# Side-chain swaps in a nanobody against the Staphylococcus aureus glycine cleavage system H-like protein

Target, glycine cleavage system H-like protein: MKKLANYLWVEKVGDLYVFSMTPELQDDIGTVGYVEFVSPDEVKVDDEIVSIEASKTVIDVQTPLSGTIIERNTKAEEEPTILNSEKPEENWLFKLDDVDKEAFLALPEA

Starting nanobody, numbered sequentially along the chain: DVQLVESGGGLVQPGGSLRLSCAASGRGFSDYYVGWFRQAPGKEREFIGAISPGGGIKYYALSEYGRFTISRDNSKNTLYLQMNSLRPEDTAVYYCAASRIPSALRNVRADYWGQGTLVTVSS

The two are predicted to dock like this:
């Protein structure tokens, strides 16, 4: 099951929730030139997770779900353009554990 | 059918902070991208930043990132701009605006505009 929130795809994979760039967000911001993850591991809804500087604008992305960040795509800090990729193994941002399943189910369908 | 009214402007010393508010009336505030702009005397109106309808993405002008933070509270139909480390060069009339399209705001275009609030940064 795949959801859309904060212009990200949100997908449950096993016990984790994976947040990824959408084509719409990629088109809106342009070529990504700098990425900085800015949150601690424990996050609440609306906490800022990552700052992305791109050719058209700088954005701050907030999490639509509370939980614990288990993994960040830190390769994007070294090679920012992977966030412009169509490949799921490249364009993901972060993975949450300890997510309220009903909060996830309440998100809009993708 | 959306009306926007800015408030919170005034005189502030260099290095100070100021929080602007933009109150919306009418229907559909939560369906719009909303943003902040400013116009200094003798200059063109410039984009500062915008925020998505749900608040989950904040956009900033490449030149303005770092000192200003945009936010919104849809339950109060209000947009905010927190301005820190203010400089004399920040003196301007500040406007809020609404658009269905974020690229329009980045290009200083909007469906609805407020009347503006004056911010003066001076010792």
């Amino acid at each position: 099951m795949k959801k859309l929130a904060n212009y990200l795809w949100v997908e449950k994979v096993g016990d984790l929730y994976v947040f990824s760039m959408t084509p719409e967000l990629q088109d809106d911001i342009g070529t990504v030139g700098y990425v900085e993850f800015v949150s601690p591991d424990e996050v609440k809804v609306d906490d800022e997770i990552v700052s992305i500087e791109a050719s058209k604008t700088v954005i701050d992305v907030q999490t639509p779900l509370s939980g614990t960040i288990i993994e960040r795509n830190t390769k994007a800090e070294e090679e920012p353009t992977i966030l412009n990729s169509e490949k799921p193994e490249e364009n993901w941002l972060f993975k949450l554990d300890d997510v309220d399943k009903e909060a996830f189910l309440a998100l809009p369908e993708a | 059918d959306v009306q926007l009214v800015e408030s919170g402007g005034g005189l502030v010393q260099p290095g100070g902070s100021l929080r602007l508010s933009c109150a919306a009336s009418g229907r559909g505030f939560s369906d719009y991208y909303v943003g902040w702009f400013r116009q200094a005397p003798g200059k063109e109106r410039e984009f500062i930043g915008a925020i998505s309808p749900g608040g989950g993405i904040k956009y900033y002008a490449l030149s303005e990132y770092g000192r200003f933070t945009i936010s919104r509270d849809n339950s109060k139909n209000t947009l905010y701009l927190q301005m820190n480390s203010l400089r004399p060069e920040d003196t301007a009339v500040y406007y809020c605006a609404a658009s269905r399209i974020p690229s329009a705001l980045r290009n200083v275009r909007a469906d609805y505009w407020g009347q503006g609030t004056l911010v003066t940064v001076s010792s």

All structures and binding outcomes here are computed, and none comes from an experiment.

## S52D

Predicted binding is weaker with S52D than for the starting design. In the binder's CDR2, Ser52 rests against Tyr7 in a target loop, whereas aspartate finds no stable partner. Binder Gly55 gains a backbone hydrogen bond to target Gln62, apparently too little to compensate. The starting design remains the current lead.

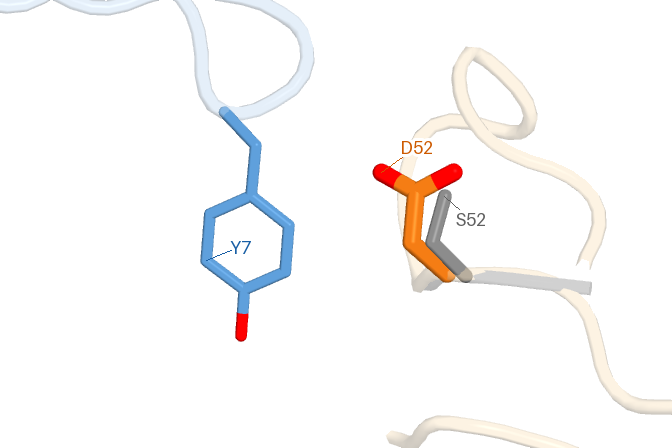
S52D beside target Tyr7, with the old side chain in gray, the new one in orange and the target in blue. Here and below, any dashes link polar atoms that lie close in one sampled model; the text counts only contacts that most of the models share.

## K58F

K58F is predicted to be harmless but brings no gain, and it is not kept. Both residues at this CDR2 position hydrogen-bond to target Asp60 backbone to backbone, and phenylalanine adds packing against target Gln62. A contact made through the main chain may explain the tolerance.

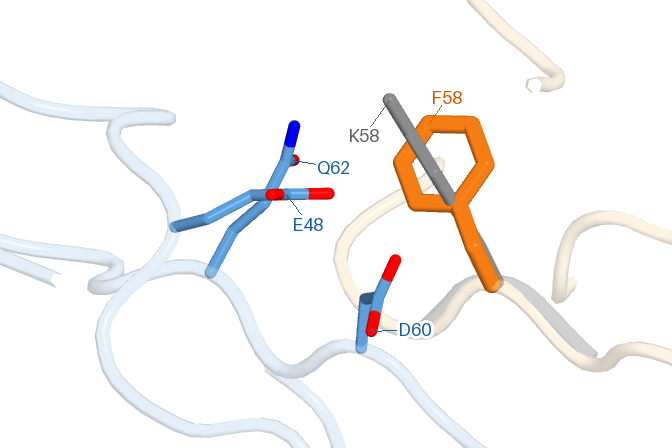
K58F with target Glu48, Asp60 and Gln62.

## G55E

With G55E, computed binding goes down. Binder Gly55 only grazes target Gln62. Glutamate forms a backbone hydrogen bond to that residue but brings a negative charge near target Asp46, and the repulsion probably outweighs the bond.

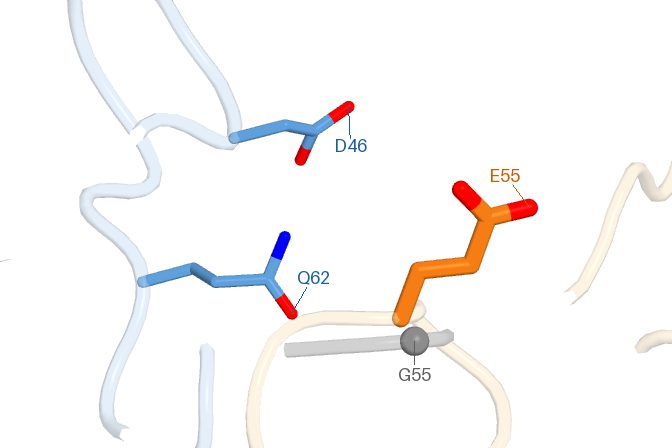
G55E near target Asp46 and Gln62.

## Y33F, I57L and Y59N

The modelled interface deteriorates sharply when Y33F, I57L and Y59N are combined. In the current lead, Tyr33 of CDR1 hydrogen-bonds to target Tyr7, Ile57 nestles against target Asn6, Tyr7, Ile59 and Val61, and Tyr59 contacts target Asp28, Thr57 and Ile59. The swaps remove a hydroxyl, shift a branch point and delete a ring. The mutant cannot be placed reliably on the target, and their separate effects are unknown.

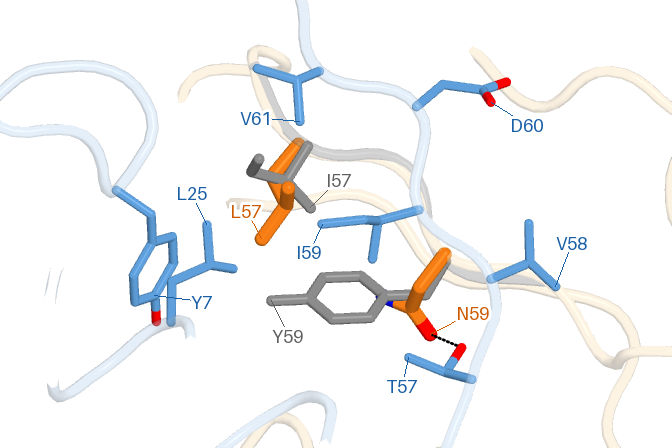
I57L and Y59N among target Tyr7, Leu25, Thr57, Ile59 and Val61.

## G55Y

Predicted affinity is lower for G55Y. Tyrosine lies against target Ala5 and Asn6, where glycine only brushes target Gln62. The added packing does not explain the decline.

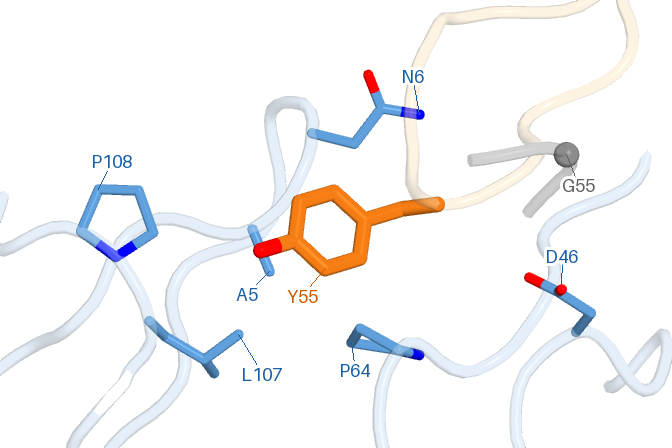
G55Y near target Ala5, Asn6, Asp46 and Pro64, with the old binder superimposed on the new pose.

## S52D, G56L and S103E

Together, S52D, G56L and S103E are predicted to be harmful. Binder Asp52 trades target Tyr7 for a hydrogen bond to Asn6. Binder Leu56 keeps glycine's backbone bond to target Gln62 and adds packing on Ala5, Asn6 and Pro64. However, binder Ile57 leaves target Asn6, Tyr7 and Val61 for Leu25, and Glu103 in CDR3 approaches the like-charged target Asp28. Either change could offset the gains.

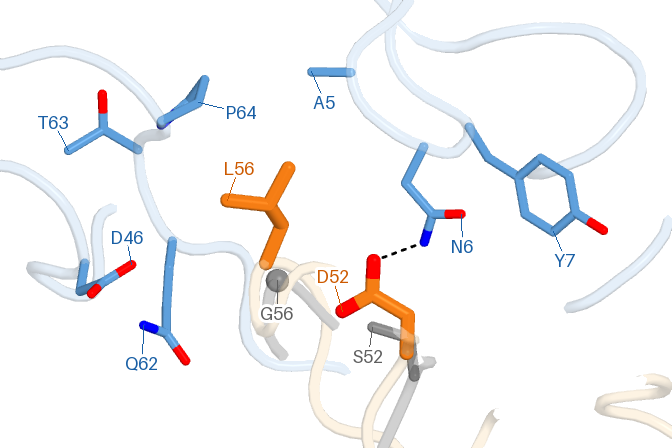
G56L and S52D with target Ala5, Asn6, Tyr7, Gln62 and Pro64.

## K58E

The charge reversal K58E makes predicted binding weaker. The backbone bond to target Asp60 survives, and glutamate adds a hydrogen bond to target Gln62, but its carboxylate sits near that of Asp60. Since phenylalanine is tolerated here, the likely cost is the added negative charge rather than the missing lysine.

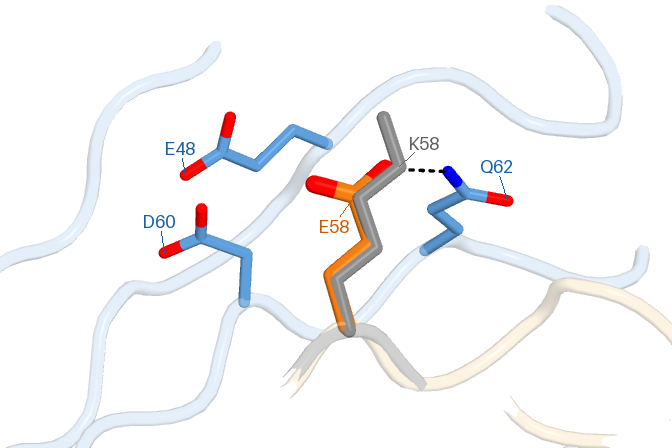
K58E alongside target Glu48, Asp60 and Gln62.

## Y33T

Computed binding goes down with Y33T. Threonine seems too short to reproduce tyrosine's hydrogen bond to target Tyr7, which it hardly reaches. Binder Arg106 also loses its salt bridge to target Asp28, though it gains packing there.

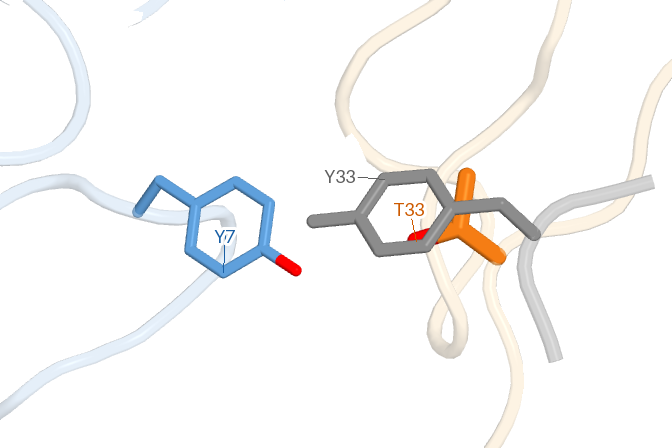
Y33T opposite target Tyr7.

## S52D, P102I and S103E

Predicted affinity is higher with S52D, P102I and S103E, and this mutant becomes the current lead. In CDR3, Ile102 packs against target Asp28, a helix residue that proline only skims. Binder Asp52 retains the contact with target Tyr7, and Glu103, like the serine it replaces, has no stable partner.

Elsewhere, binder Gly55 gains a backbone bond to target Gln62, Ile57 reaches target Leu25 and Arg106 meets target Lys56. Target Asp28 loses its hydrogen bond from binder Tyr59 and its salt bridge with Arg106. Better packing plausibly drives the gain, but no single swap can be credited.

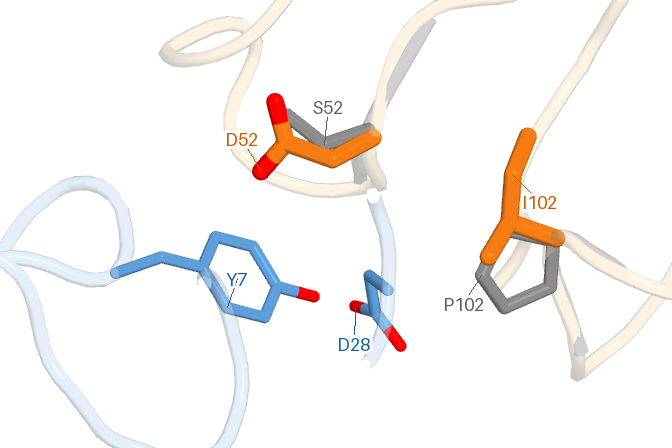
P102I and S52D with target Tyr7 and Asp28.

## D52Y, G56H and I102N

Predicted binding is far weaker after D52Y, G56H and I102N. In the current lead these positions touch target Tyr7, Gln62 and Asp28, respectively, but the mutant has no dependable binding geometry. New rings may crowd CDR2, or asparagine may fail to replace isoleucine's packing.

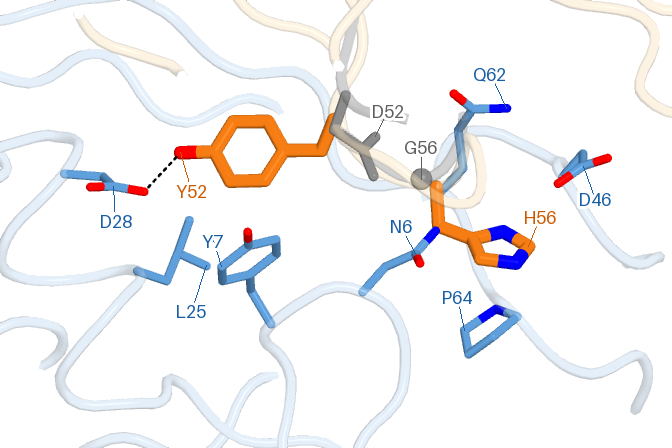
G56H and D52Y near target Asn6, Tyr7, Gln62 and Pro64.

## P53W, G56M and Y59I

The combination of P53W, G56M and Y59I is predicted to be very harmful. Binder Trp53 loses proline's faint contact with target Tyr7. Binder Met56 keeps the backbone bond to target Gln62 and reaches Pro64, while the new isoleucine preserves tyrosine's packing on target Thr57 and Ile59.

The damage may lie nearby: binder Tyr33 and Asp52 lose their hold on target Tyr7, binder Gly55 loses its bond to target Gln62, and binder Glu103 nears the negative charge of target Asp28.

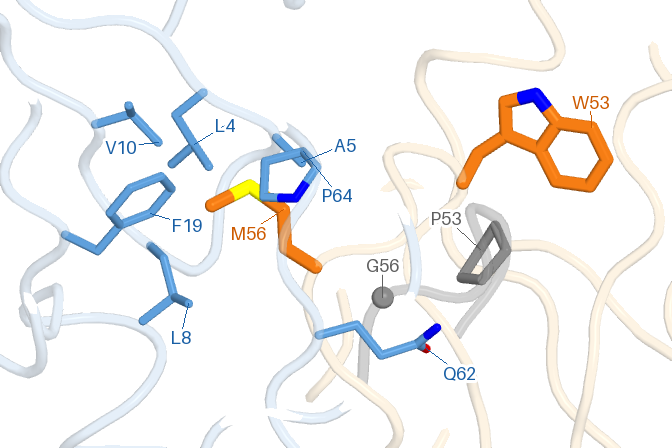
G56M and P53W with target Leu4, Ala5, Leu8, Gln62 and Pro64.

## G56L

Adding G56L to the current lead makes the modelled interface deteriorate. Leucine retains the backbone bond to target Gln62 and covers Ala5, Asn6 and Pro64. Meanwhile, binder Asp52 shifts from target Tyr7 to Asn6, and binder Ile57 loses target Tyr7 and Val61. In this background, the rearrangement seems to cost more than the new packing returns.

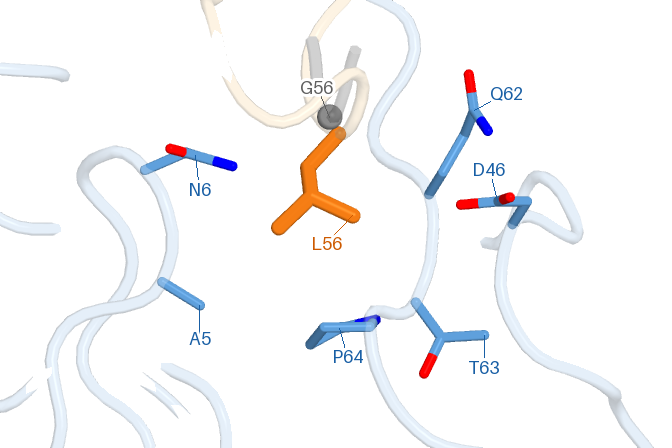
G56L beside target Ala5, Asn6, Asp46, Gln62 and Pro64.

## Y33L, D52N and R106S

Computed binding goes down steeply with Y33L, D52N and R106S. Binder Leu33 cannot form tyrosine's hydrogen bond to target Tyr7, and Asn52 scarcely contacts that ring. Binder Ser106 gives up arginine's bond to the target Asp28 backbone and its packing on Lys56. Binder Tyr59 and Tyr65 regain hydrogen bonds to target Asp28 and Asp60, which apparently cannot offset losses across all three CDRs.

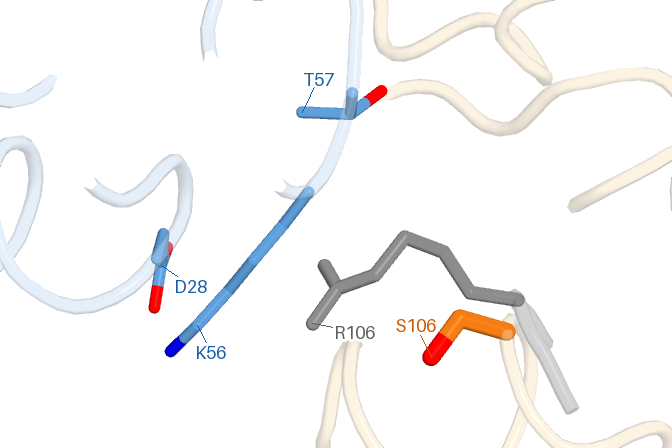
R106S with target Asp28, Lys56 and Thr57.

## G55H, Y59R and I102R

For the mutant carrying G55H, Y59R and I102R, predicted affinity is much lower. Histidine replaces a glycine whose backbone bonds to target Gln62, and arginines replace residues lying against target Thr57, Ile59 and Asp28. Long, charged side chains may suit these packing sites poorly, but no trustworthy arrangement of the complex emerges to test that idea.

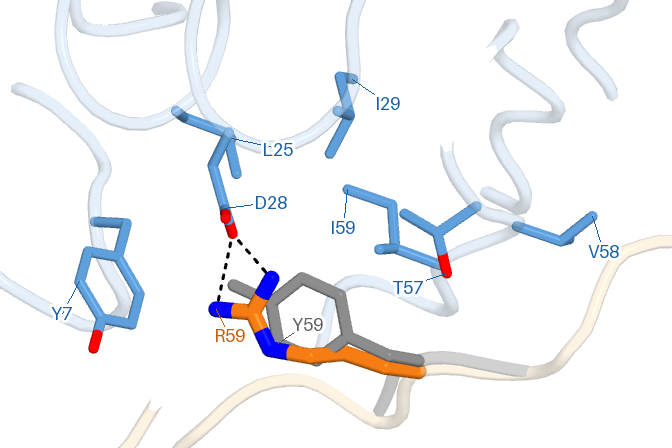
Y59R among target Leu25, Asp28, Ile29, Thr57 and Ile59.

## I57W

I57W is predicted to be severely harmful. Binder Ile57 occupies a largely nonpolar patch formed by target Asn6, Tyr7, Leu25, Ile59 and Val61. With tryptophan, the nanobody's placement becomes uncertain, suggesting that the large indole does not match the site's shape.

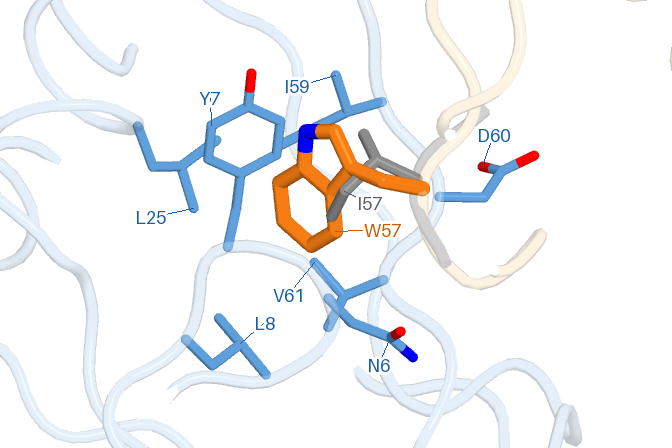
I57W amid target Asn6, Tyr7, Leu25, Ile59 and Val61.

## G55N

Predicted binding is stronger with G55N, which joins the current lead. The contacts do not show why. Asparagine only lightly touches target Asp46 and Gln62, and glycine's backbone bond to Gln62 disappears. Packing is also lost between binder Tyr59 and target Thr57, and between binder Ile102 and target Asp28. Unlike glutamate, the neutral amide at least brings no negative charge toward target Asp46.

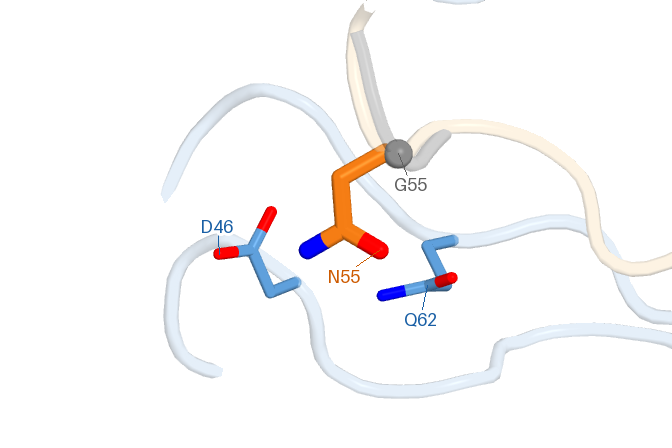
G55N near target Asp46 and Gln62.

## Y59F

Predicted affinity is essentially unchanged by Y59F, so the current lead keeps tyrosine. Either ring rests on target Ile59. The hydroxyl appears dispensable, consistent with the earlier loss of the hydrogen bond to target Asp28.

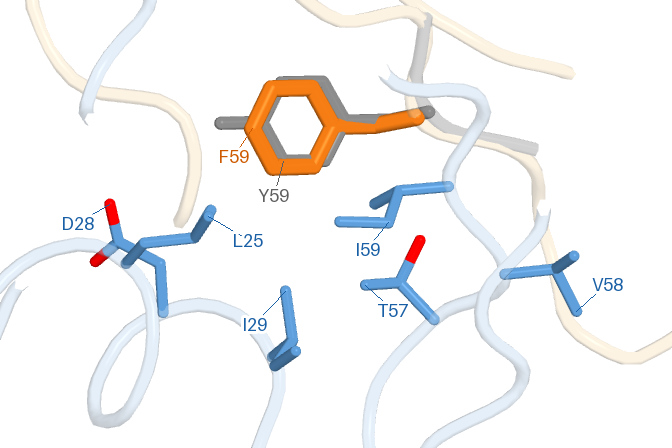
Y59F with target Leu25, Asp28, Thr57 and Ile59.

## I57M

With I57M, the modelled interface deteriorates greatly. Isoleucine contacts target Tyr7, Leu25, Ile59 and Val61, whereas the mutant settles into no convincing position. Methionine is also hydrophobic, but flexible and unbranched. Taken with the tryptophan result, this suggests that shape matters here as well as hydrophobicity.

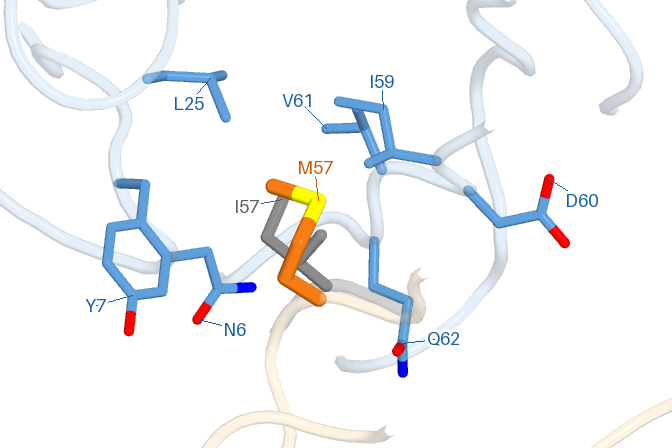
I57M among target Tyr7, Leu25, Ile59 and Val61.

## G56L in the Asn55 background

G56L is now predicted to be helpful, and the swap is kept. Leucine preserves glycine's backbone bond to target Gln62 and adds packing against Asn6 and Pro64. Binder Asn55 gains hydrogen bonds to target Asp46 and Gln62, and binder Lys58 also bonds to Gln62. This mutant differs from the earlier single G56L mutant only at position 55, so leucine may pay off by positioning an amide that was previously absent.

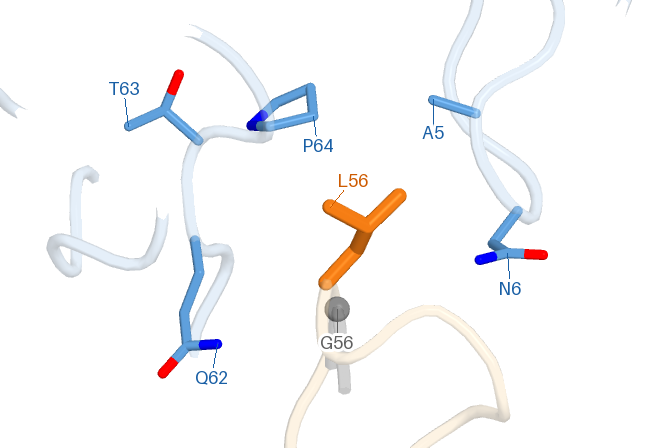
G56L with target Ala5, Asn6, Gln62, Thr63 and Pro64.

## Final design: S52D, G55N, G56L, P102I and S103E

The best design overall carries these five swaps. Its predicted binding is far stronger than that of the starting nanobody, and its interface is modelled with confidence.

Final sequence: DVQLVESGGGLVQPGGSLRLSCAASGRGFSDYYVGWFRQAPGKEREFIGAIDPGNLIKYYALSEYGRFTISRDNSKNTLYLQMNSLRPEDTAVYYCAASRIIEALRNVRADYWGQGTLVTVSS

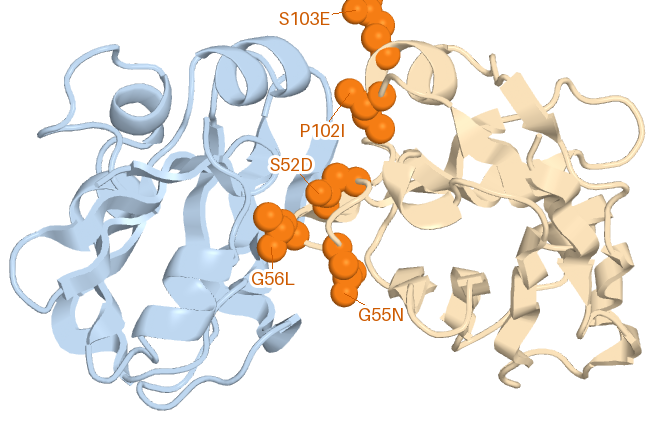
The final complex, with the target in pale blue, the binder in pale orange and the side chains that differ from the start as orange spheres.

## What the predictions favor against this target

The predictions favor a binder that pairs its backbone with the target strand running from Thr57 to Thr63. Binder positions 56, 58 and 60 bond to target Gln62, Asp60 and Val58, respectively, while framework Leu62 rests on target Lys56 and Thr57. Beside this pairing, binder position 57 calls for isoleucine against target Leu25 and Ile59, and position 59 accepts either tyrosine or phenylalanine.

Around that core, the models prefer binder Tyr33 for its hydrogen bond to target Tyr7. They also favor a neutral Asn55 bridging target Asp46 and Gln62, paired with a nonpolar Leu56 against target Asn6 and Pro64. Binder Asp52 ends up bonded to target Asn6, and Ile102 packed against target Asp28, although their benefit is seen only together with Glu103.

The swaps to avoid, by these predictions, are glutamate at binder positions 55 and 58, close to target Asp46 and Asp60, tyrosine at 55, a short side chain at 33, and methionine or tryptophan at 57. Added bulk at binder position 56 is favored only in the mutant that also has Asn55, so extra packing should be judged along with its effect on neighboring residues.